# Antibody mutations against a Gordonia cupin

The target is the Cupin 2 conserved barrel domain protein from Gordonia.

Target sequence: MDSTSLPALVDELLSTAHSARSGRAAHTLHGNSHNKLRQTVIALTAGSVLAEHQGPGEATLHVLRGHVTLTAGDQSAVGIDGDVLSVPLERHELSAQHDSAVLLTVVKDGW

Starting antibody Fv, with VH and VL each numbered sequentially: VH: EVQLVQSGAEVKKPGASVKVSCKASGYTFTDYIMHWVRQAPGQGLEWIGGINPERGKPKYRQKFQGRVTMTADTSTSTVYMELSSLRSEDTAVYYCARTDNFLEGFSYYDAIAVWGQGTLVTVSS VL: DVQVTQSPSSLSASVGDRVTITCRSSQSIDYYDPSSSLSWYLHKPGKAPQLLIYEISYLFSGVPDRFSGSGSGTDFTLTISSLQPEDFATYYCMQDVRHRYTFGQGTKVEIK

This is the structural model for those sequences.
Amino acid sequence: MDSTSLPALVDELLSTAHSARSGRAAHTLHGNSHNKLRQTVIALTAGSVLAEHQGPGEATLHVLRGHVTLTAGDQSAVGIDGDVLSVPLERHELSAQHDSAVLLTVVKDGW
Amino acid sequence: EVQLVQSGAEVKKPGASVKVSCKASGYTFTDYIMHWVRQAPGQGLEWIGGINPERGKPKYRQKFQGRVTMTADTSTSTVYMELSSLRSEDTAVYYCARTDNFLEGFSYYDAIAVWGQGTLVTVSS
Amino acid sequence: DVQVTQSPSSLSASVGDRVTITCRSSQSIDYYDPSSSLSWYLHKPGKAPQLLIYEISYLFSGVPDRFSGSGSGTDFTLTISSLQPEDFATYYCMQDVRHRYTFGQGTKVEIK
């Protein structure tokens, strides 16, 4: 059994994100290539945008810190500390209005 | 540093079996799927199968089902591939290879990123 | 089993040329189905294969940006914008579908 301090991890990841050209840093808390459940903390500096080629399938974002906007087409949802956002099936982007961190939870095919 | 070190070259007669080893180091062995890929002379890369070393559960390409056995020894961080009923067409370089997991945006992608040095298996009469 | 076909099987090119290799799969990669991914590999005789690109277009760490990938559905392309001496090799696309891998037959890039 392991435990991770999310506040401490978020502090570390935001520091790393500020040093990164992308303005992002991530740390996987749970899940490897053979696991179904995957959980990753993603830190975004203010002004950063996160997008992708292929949708994650069934996923949620738990906002650990900051202010993010999840946009899909003409619709959007704002997330602040403690909010949970459902990731839509449509193409979407996550933008950070402030230094932010989210917990991404995804279900994948297992081995 | 992640490394995969394979056993040495083998020369076998048709009908025999060969067992190739792949010793992993530099990472938590049970956290990653290990695959076997071969290349026969003049041919392309061919996926043979893979194994989840945590539970010892293999998956094989249908073509090799019944002739290949993959096992993992967690105490030595070693994966084995045994191929039986060898024929000349099985002459190839055999690679073990480990998947890495990549996160891009909201999605995880698996791809083989770490390879062993290869083991030449020659089947000749 | 998934069928993965590359074109061409071989090509001759000079240093500085733009090279394009295509890959077609019998299994579509769809934004809404996360069970599949497509990667590109480089392989030189006597050496282990090397990952170049994962999931269509993401460059693996350390891969020069003269390499790029694109495509959707069943059709994918690897492009080398300006061929260098170290790029003469055989290139493979590979599709992972639910943890089962299929390599294309390969494209050999030779010096002209």

All structures and binding outcomes here are computed predictions, not measurements.

## Around target H53, Q54 and the C-terminus

Problem. VL S57, in CDR-L2, only grazes target H53. Judge the VL S57Q candidate: does predicted binding drop?

Solution. No, it holds steady, and the starting design remains the current lead. Glutamine also just grazes H53, so its extra length apparently finds little to hold.

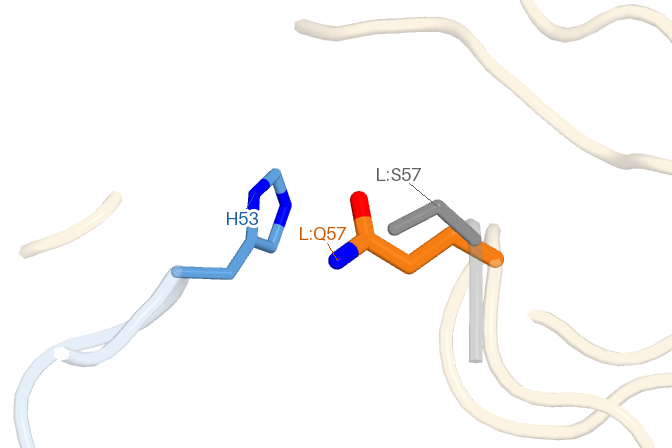
VL S57Q beside target H53, with the old side chain gray, the new one orange and the target blue. In every panel, a dashed line is a polar contact in that particular model; the description keeps to bonds found in a majority of the models.

Problem. VH Y109, in CDR-H3, rests against target Q54. Characterise the predicted outcome of VH Y109L.

Solution. Binding is essentially unchanged in the model, and the mutation is set aside. Leucine makes no steady target contact, suggesting that the ring's packing contributes little.

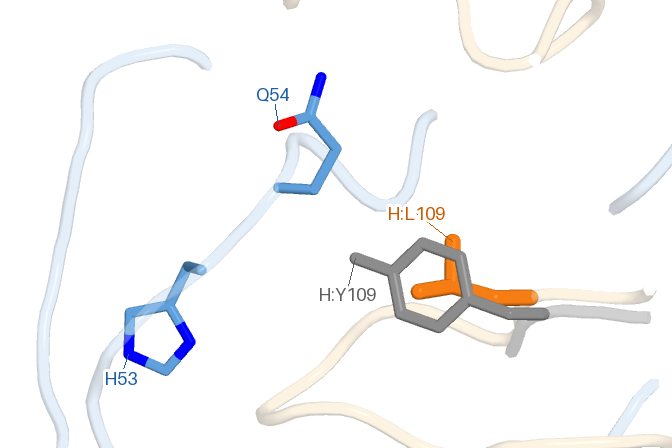
VH Y109L with target H53 and Q54.

Problem. VH Y109 touches target Q54, while VL H99, in CDR-L3, hydrogen-bonds to the backbone of target D109 and G110 and lies against G110 and W111. Does VH Y109S + VL H99Y make a better predicted binder?

Solution. No, it is much the same, and neither is kept. Serine lets go of the target. Tyrosine hydrogen-bonds to target R38 and the backbone of S33 and D109, still touching G110 and W111. The two mutations may offset each other, or both may matter little.

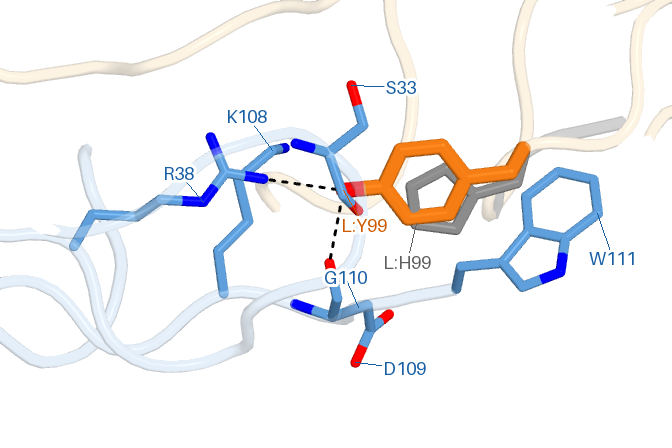
VL H99Y among target S33, R38 and D109 to W111.

## CDR-H1 and target S33 and H34

Problem. VH I33 sits against target H34 and W111. Judge VH I33T: does modelled binding fall?

Solution. No, it stays level, and the current lead stands. Threonine keeps those contacts, and its backbone hydrogen-bonds to target S33. A smaller branched side chain seems sufficient here.

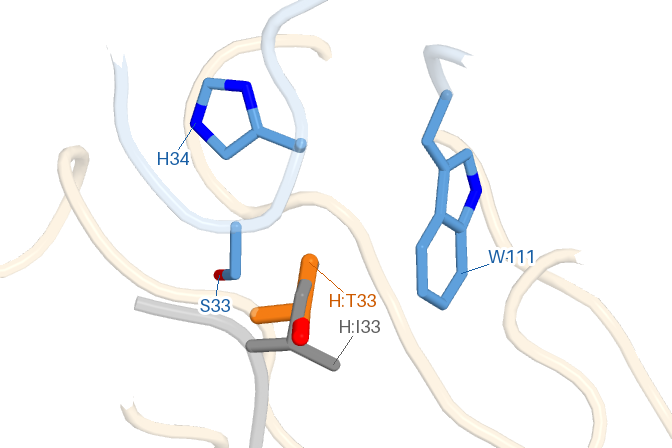
VH I33T with target S33, H34 and W111.

Problem. VH Y32 lightly brushes target S33 and H34. What is the computed binding outcome of VH Y32T?

Solution. Little change, so tyrosine stays. Threonine hydrogen-bonds to target S33, but such a bond may only repay the cost of displacing water.

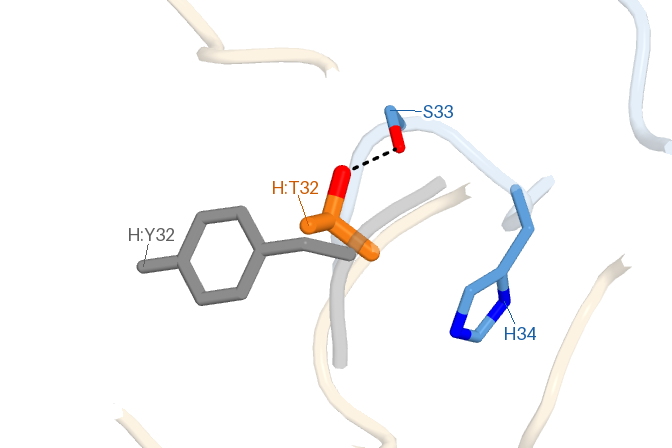
VH Y32T beside target S33 and H34.

## CDR-H2 and CDR-L1

Problem. VH N52, in CDR-H2, touches target H34 and W111. VL Y31, in CDR-L1, hydrogen-bonds to target E52, H92 and the backbone of G55 and E90, and also lies against H53, Q54 and R91. Does VH N52D + VL Y31Q improve predicted binding?

Solution. Yes, it does, and this candidate becomes the current lead. Aspartate keeps the packing on target H34 and W111, while glutamine gives up the tyrosine's network and merely skims target Q54. Elsewhere, VH E54 gains a hydrogen bond to target H34, and the VH I33 backbone to target S33. A better fit on that loop may outweigh the losses, but the contacts do not clearly explain the gain, and neither mutation can be credited alone.

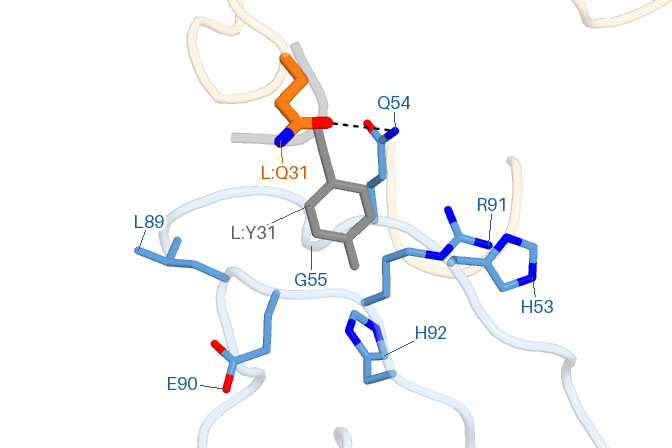
VL Y31Q with target H53 to G55 and L89 to H92.

Problem. VL Y32 leans on target L89. Judge VL Y32T: is binding expected to drop?

Solution. No, it is expected to hold, and the current lead is retained. Threonine touches target Q54 instead, plausibly an even trade.

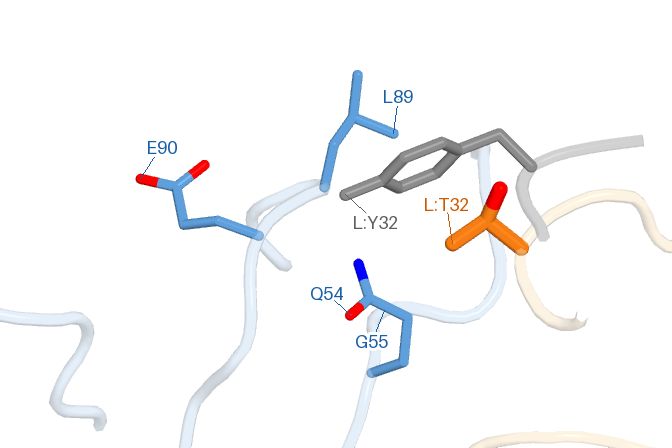
VL Y32T with target Q54, G55, L89 and E90.

Problem. In the current lead, VL P34 scarcely reaches target K108. Characterise the modelled effect of VL P34D.

Solution. Predicted binding is about the same, so proline stays. Aspartate packs against K108, forming a salt bridge and a hydrogen bond from its own backbone. The cost of desolvating the charges or loosening the loop may cancel the benefit.

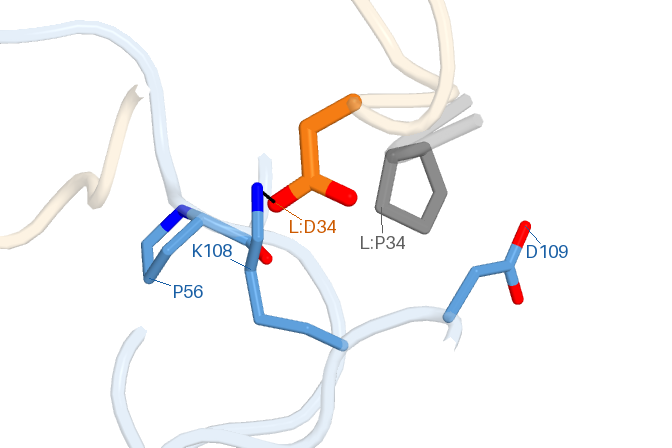
VL P34D near target P56, K108 and D109.

## CDR-H3 and its neighbouring loops

Problem. VH E54, in CDR-H2, touches and hydrogen-bonds to target H34, and VH T99, in CDR-H3, rests on target S33. Does VH E54L + T99Q give a better binder in the model?

Solution. No, a worse one, and both are discarded. Leucine touches H34 but its side chain cannot hydrogen-bond, and glutamine hardly meets target S33 or W111. The VH I33 backbone also loses its bond to S33. A looser hold on this loop is the likely cause, though each mutation's share is unknown.

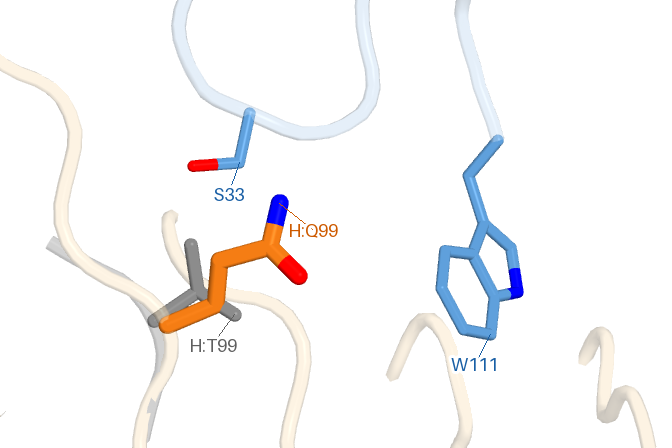
VH T99Q with target S33 and W111.

Problem. VH G105 makes only glancing contact with target I42, L50 and H53. Judge VH G105A: does predicted binding drop?

Solution. Yes, it drops, so glycine stays. Alanine touches target E52, but neighbouring VH F106 loses target I42. The added methyl may shift the loop or disfavor a backbone shape that glycine allows.

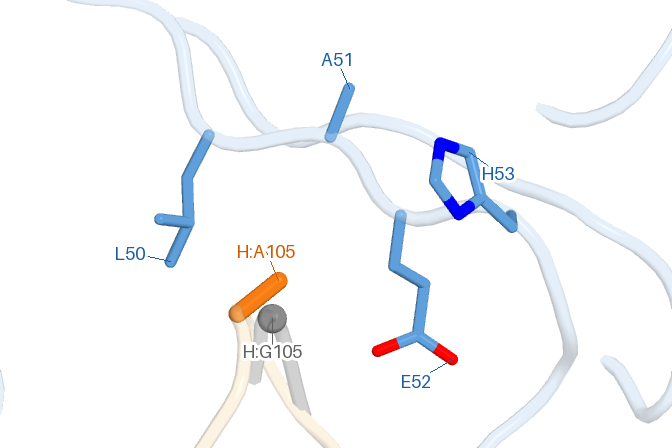
VH G105A beside target L50 to H53.

Problem. VH F106 occupies a largely hydrophobic pocket formed by target I42, L50, P56, L61, V87, H92, L94 and L104. Characterise the predicted outcome of VH F106L.

Solution. Improved binding in the model, and the mutation joins the current lead. Leucine keeps target L50, L61, V87 and L104, while VH L103 regains target I42. Although it touches less, the smaller side chain may let the loop settle more comfortably than a rigid ring does.

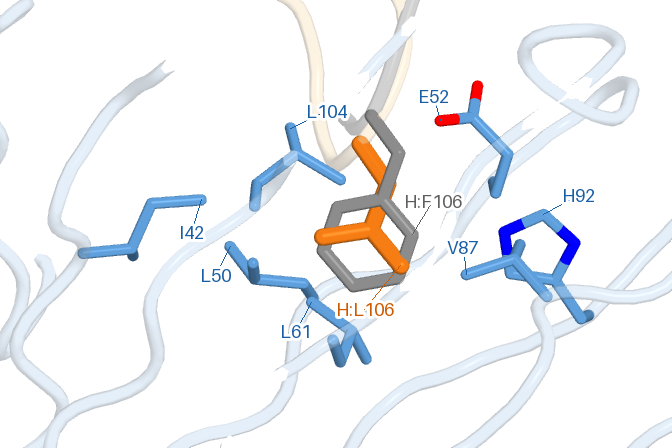
VH F106L among target I42, L50, L61, V87, H92 and L104.

Problem. VH L103 lies against target T40 and I42, and VH L106 against target L50, L61, V87 and L104. Is VH L103F + L106F predicted to make a better binder?

Solution. No, a worse one, so both leucines stay. VH F103 adds target A26 and L104, and VH F106 spreads to target I42, H53, P56, H92 and L94 while losing V87. The rings may crowd the pocket. However, undoing VH F106L could explain the decline by itself, so the effect of F103 is unresolved.

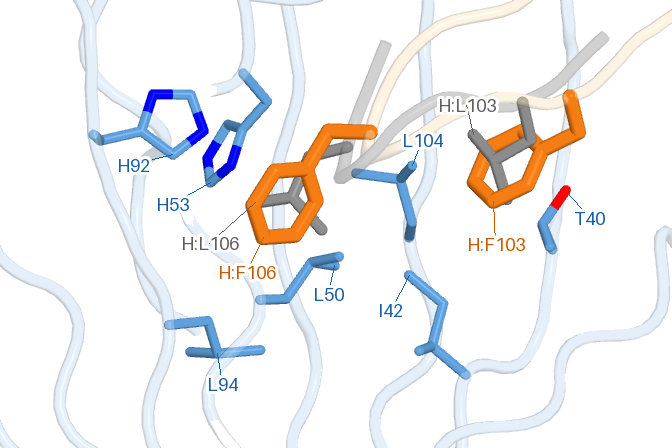
VH L103F + L106F with target T40, I42, L50, H53, H92, L94 and L104.

## VH loops facing target N32, S33, R38 and W111

Problem. VH Y32, in CDR-H1, now only grazes target S33. Judge VH Y32H: does computed binding weaken?

Solution. No, it holds steady, and tyrosine is kept. Histidine's contact with S33 is just as faint. Together with VH Y32T, this suggests a tolerant position.

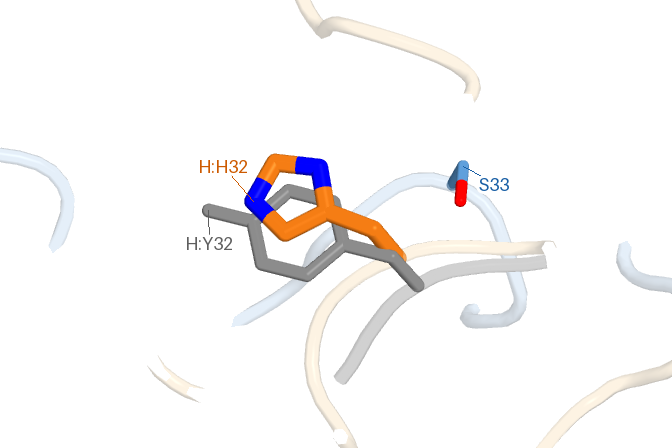
VH Y32H beside target S33.

Problem. VH N101, in CDR-H3, rests against target N32. Characterise the expected outcome of VH N101M.

Solution. Predicted binding improves, and this candidate becomes the current lead. Methionine keeps N32 and extends to target T28, G31 and R38. VH Y32 also meets N32, and the VH I33 backbone again bonds to target S33. The long, flexible, nonpolar side chain probably covers surface that asparagine cannot reach.

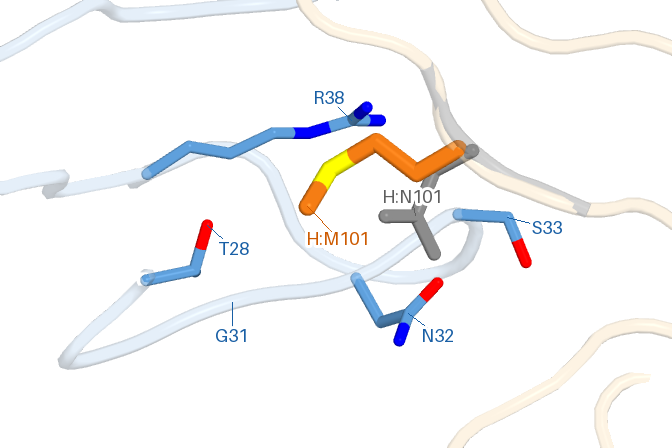
VH N101M with target T28, G31, N32, S33 and R38.

Problem. VH K59, in CDR-H2, lies against target W111. VH D110, in CDR-H3, touches target S33 and forms a salt bridge with target R38. Does VH K59G + D110L make a better predicted binder?

Solution. No, a worse one, and neither is adopted. Glycine all but loses W111, and leucine keeps S33 without the salt bridge. VH D52 also loses a hydrogen bond to target H34. Lost charge pairing, lost packing or both could be responsible.

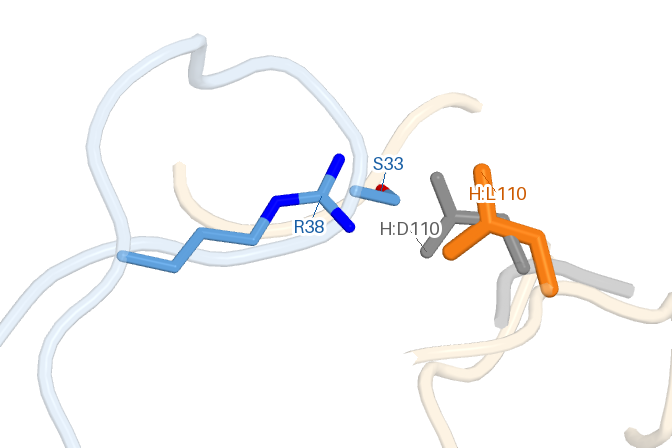
VH D110L with target S33 and R38.

## The whole interface

The best design carries VH N52D + N101M + F106L and VL Y31Q. It is predicted to bind far better than the start, with a confidently modelled interface.

Final sequence: VH: EVQLVQSGAEVKKPGASVKVSCKASGYTFTDYIMHWVRQAPGQGLEWIGGIDPERGKPKYRQKFQGRVTMTADTSTSTVYMELSSLRSEDTAVYYCARTDMFLEGLSYYDAIAVWGQGTLVTVSS VL: DVQVTQSPSSLSASVGDRVTITCRSSQSIDQYDPSSSLSWYLHKPGKAPQLLIYEISYLFSGVPDRFSGSGSGTDFTLTISSLQPEDFATYYCMQDVRHRYTFGQGTKVEIK

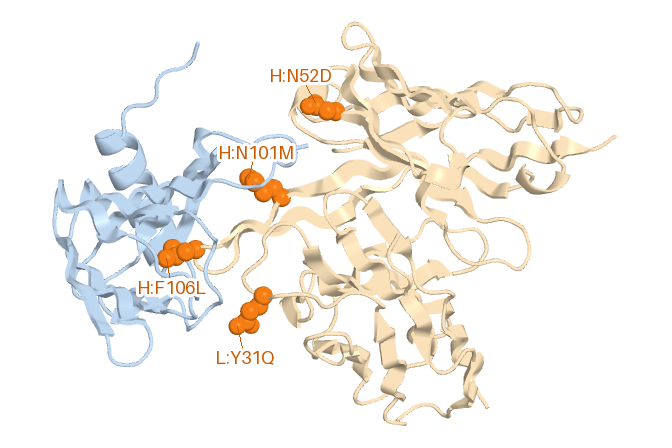
The final complex, with the target pale blue, the binder pale orange and the mutated side chains as orange spheres.

The predictions favor an interface carried mainly by CDR-H3, with flexible nonpolar side chains against the target's strands: methionine at VH 101, reaching target T28 and R38, and leucine at VH 106 in the hydrophobic pocket. VH L103 covers target T40 and I42, and glycine is preferred to alanine at VH 105. VH Y108, never varied, hydrogen-bonds to target T40, while VH D110 pairs with target R38.

Around this core, the favored design offers target H34 polar partners in VH D52, E54 and R55, and keeps the small VH T99 against target S33. VH I33, H35, K57 and K59 and VL H99 surround target W111.

The predictions argue against phenylalanine at VH 106 and, on evidence from paired mutations only, against stripping contacts from VH E54 and T99 or VH K59 and D110. Extra polar contacts at VH 32 or VL 34 bring no clear predicted gain. In these models, the target rewards side chains that fit over those that simply touch more.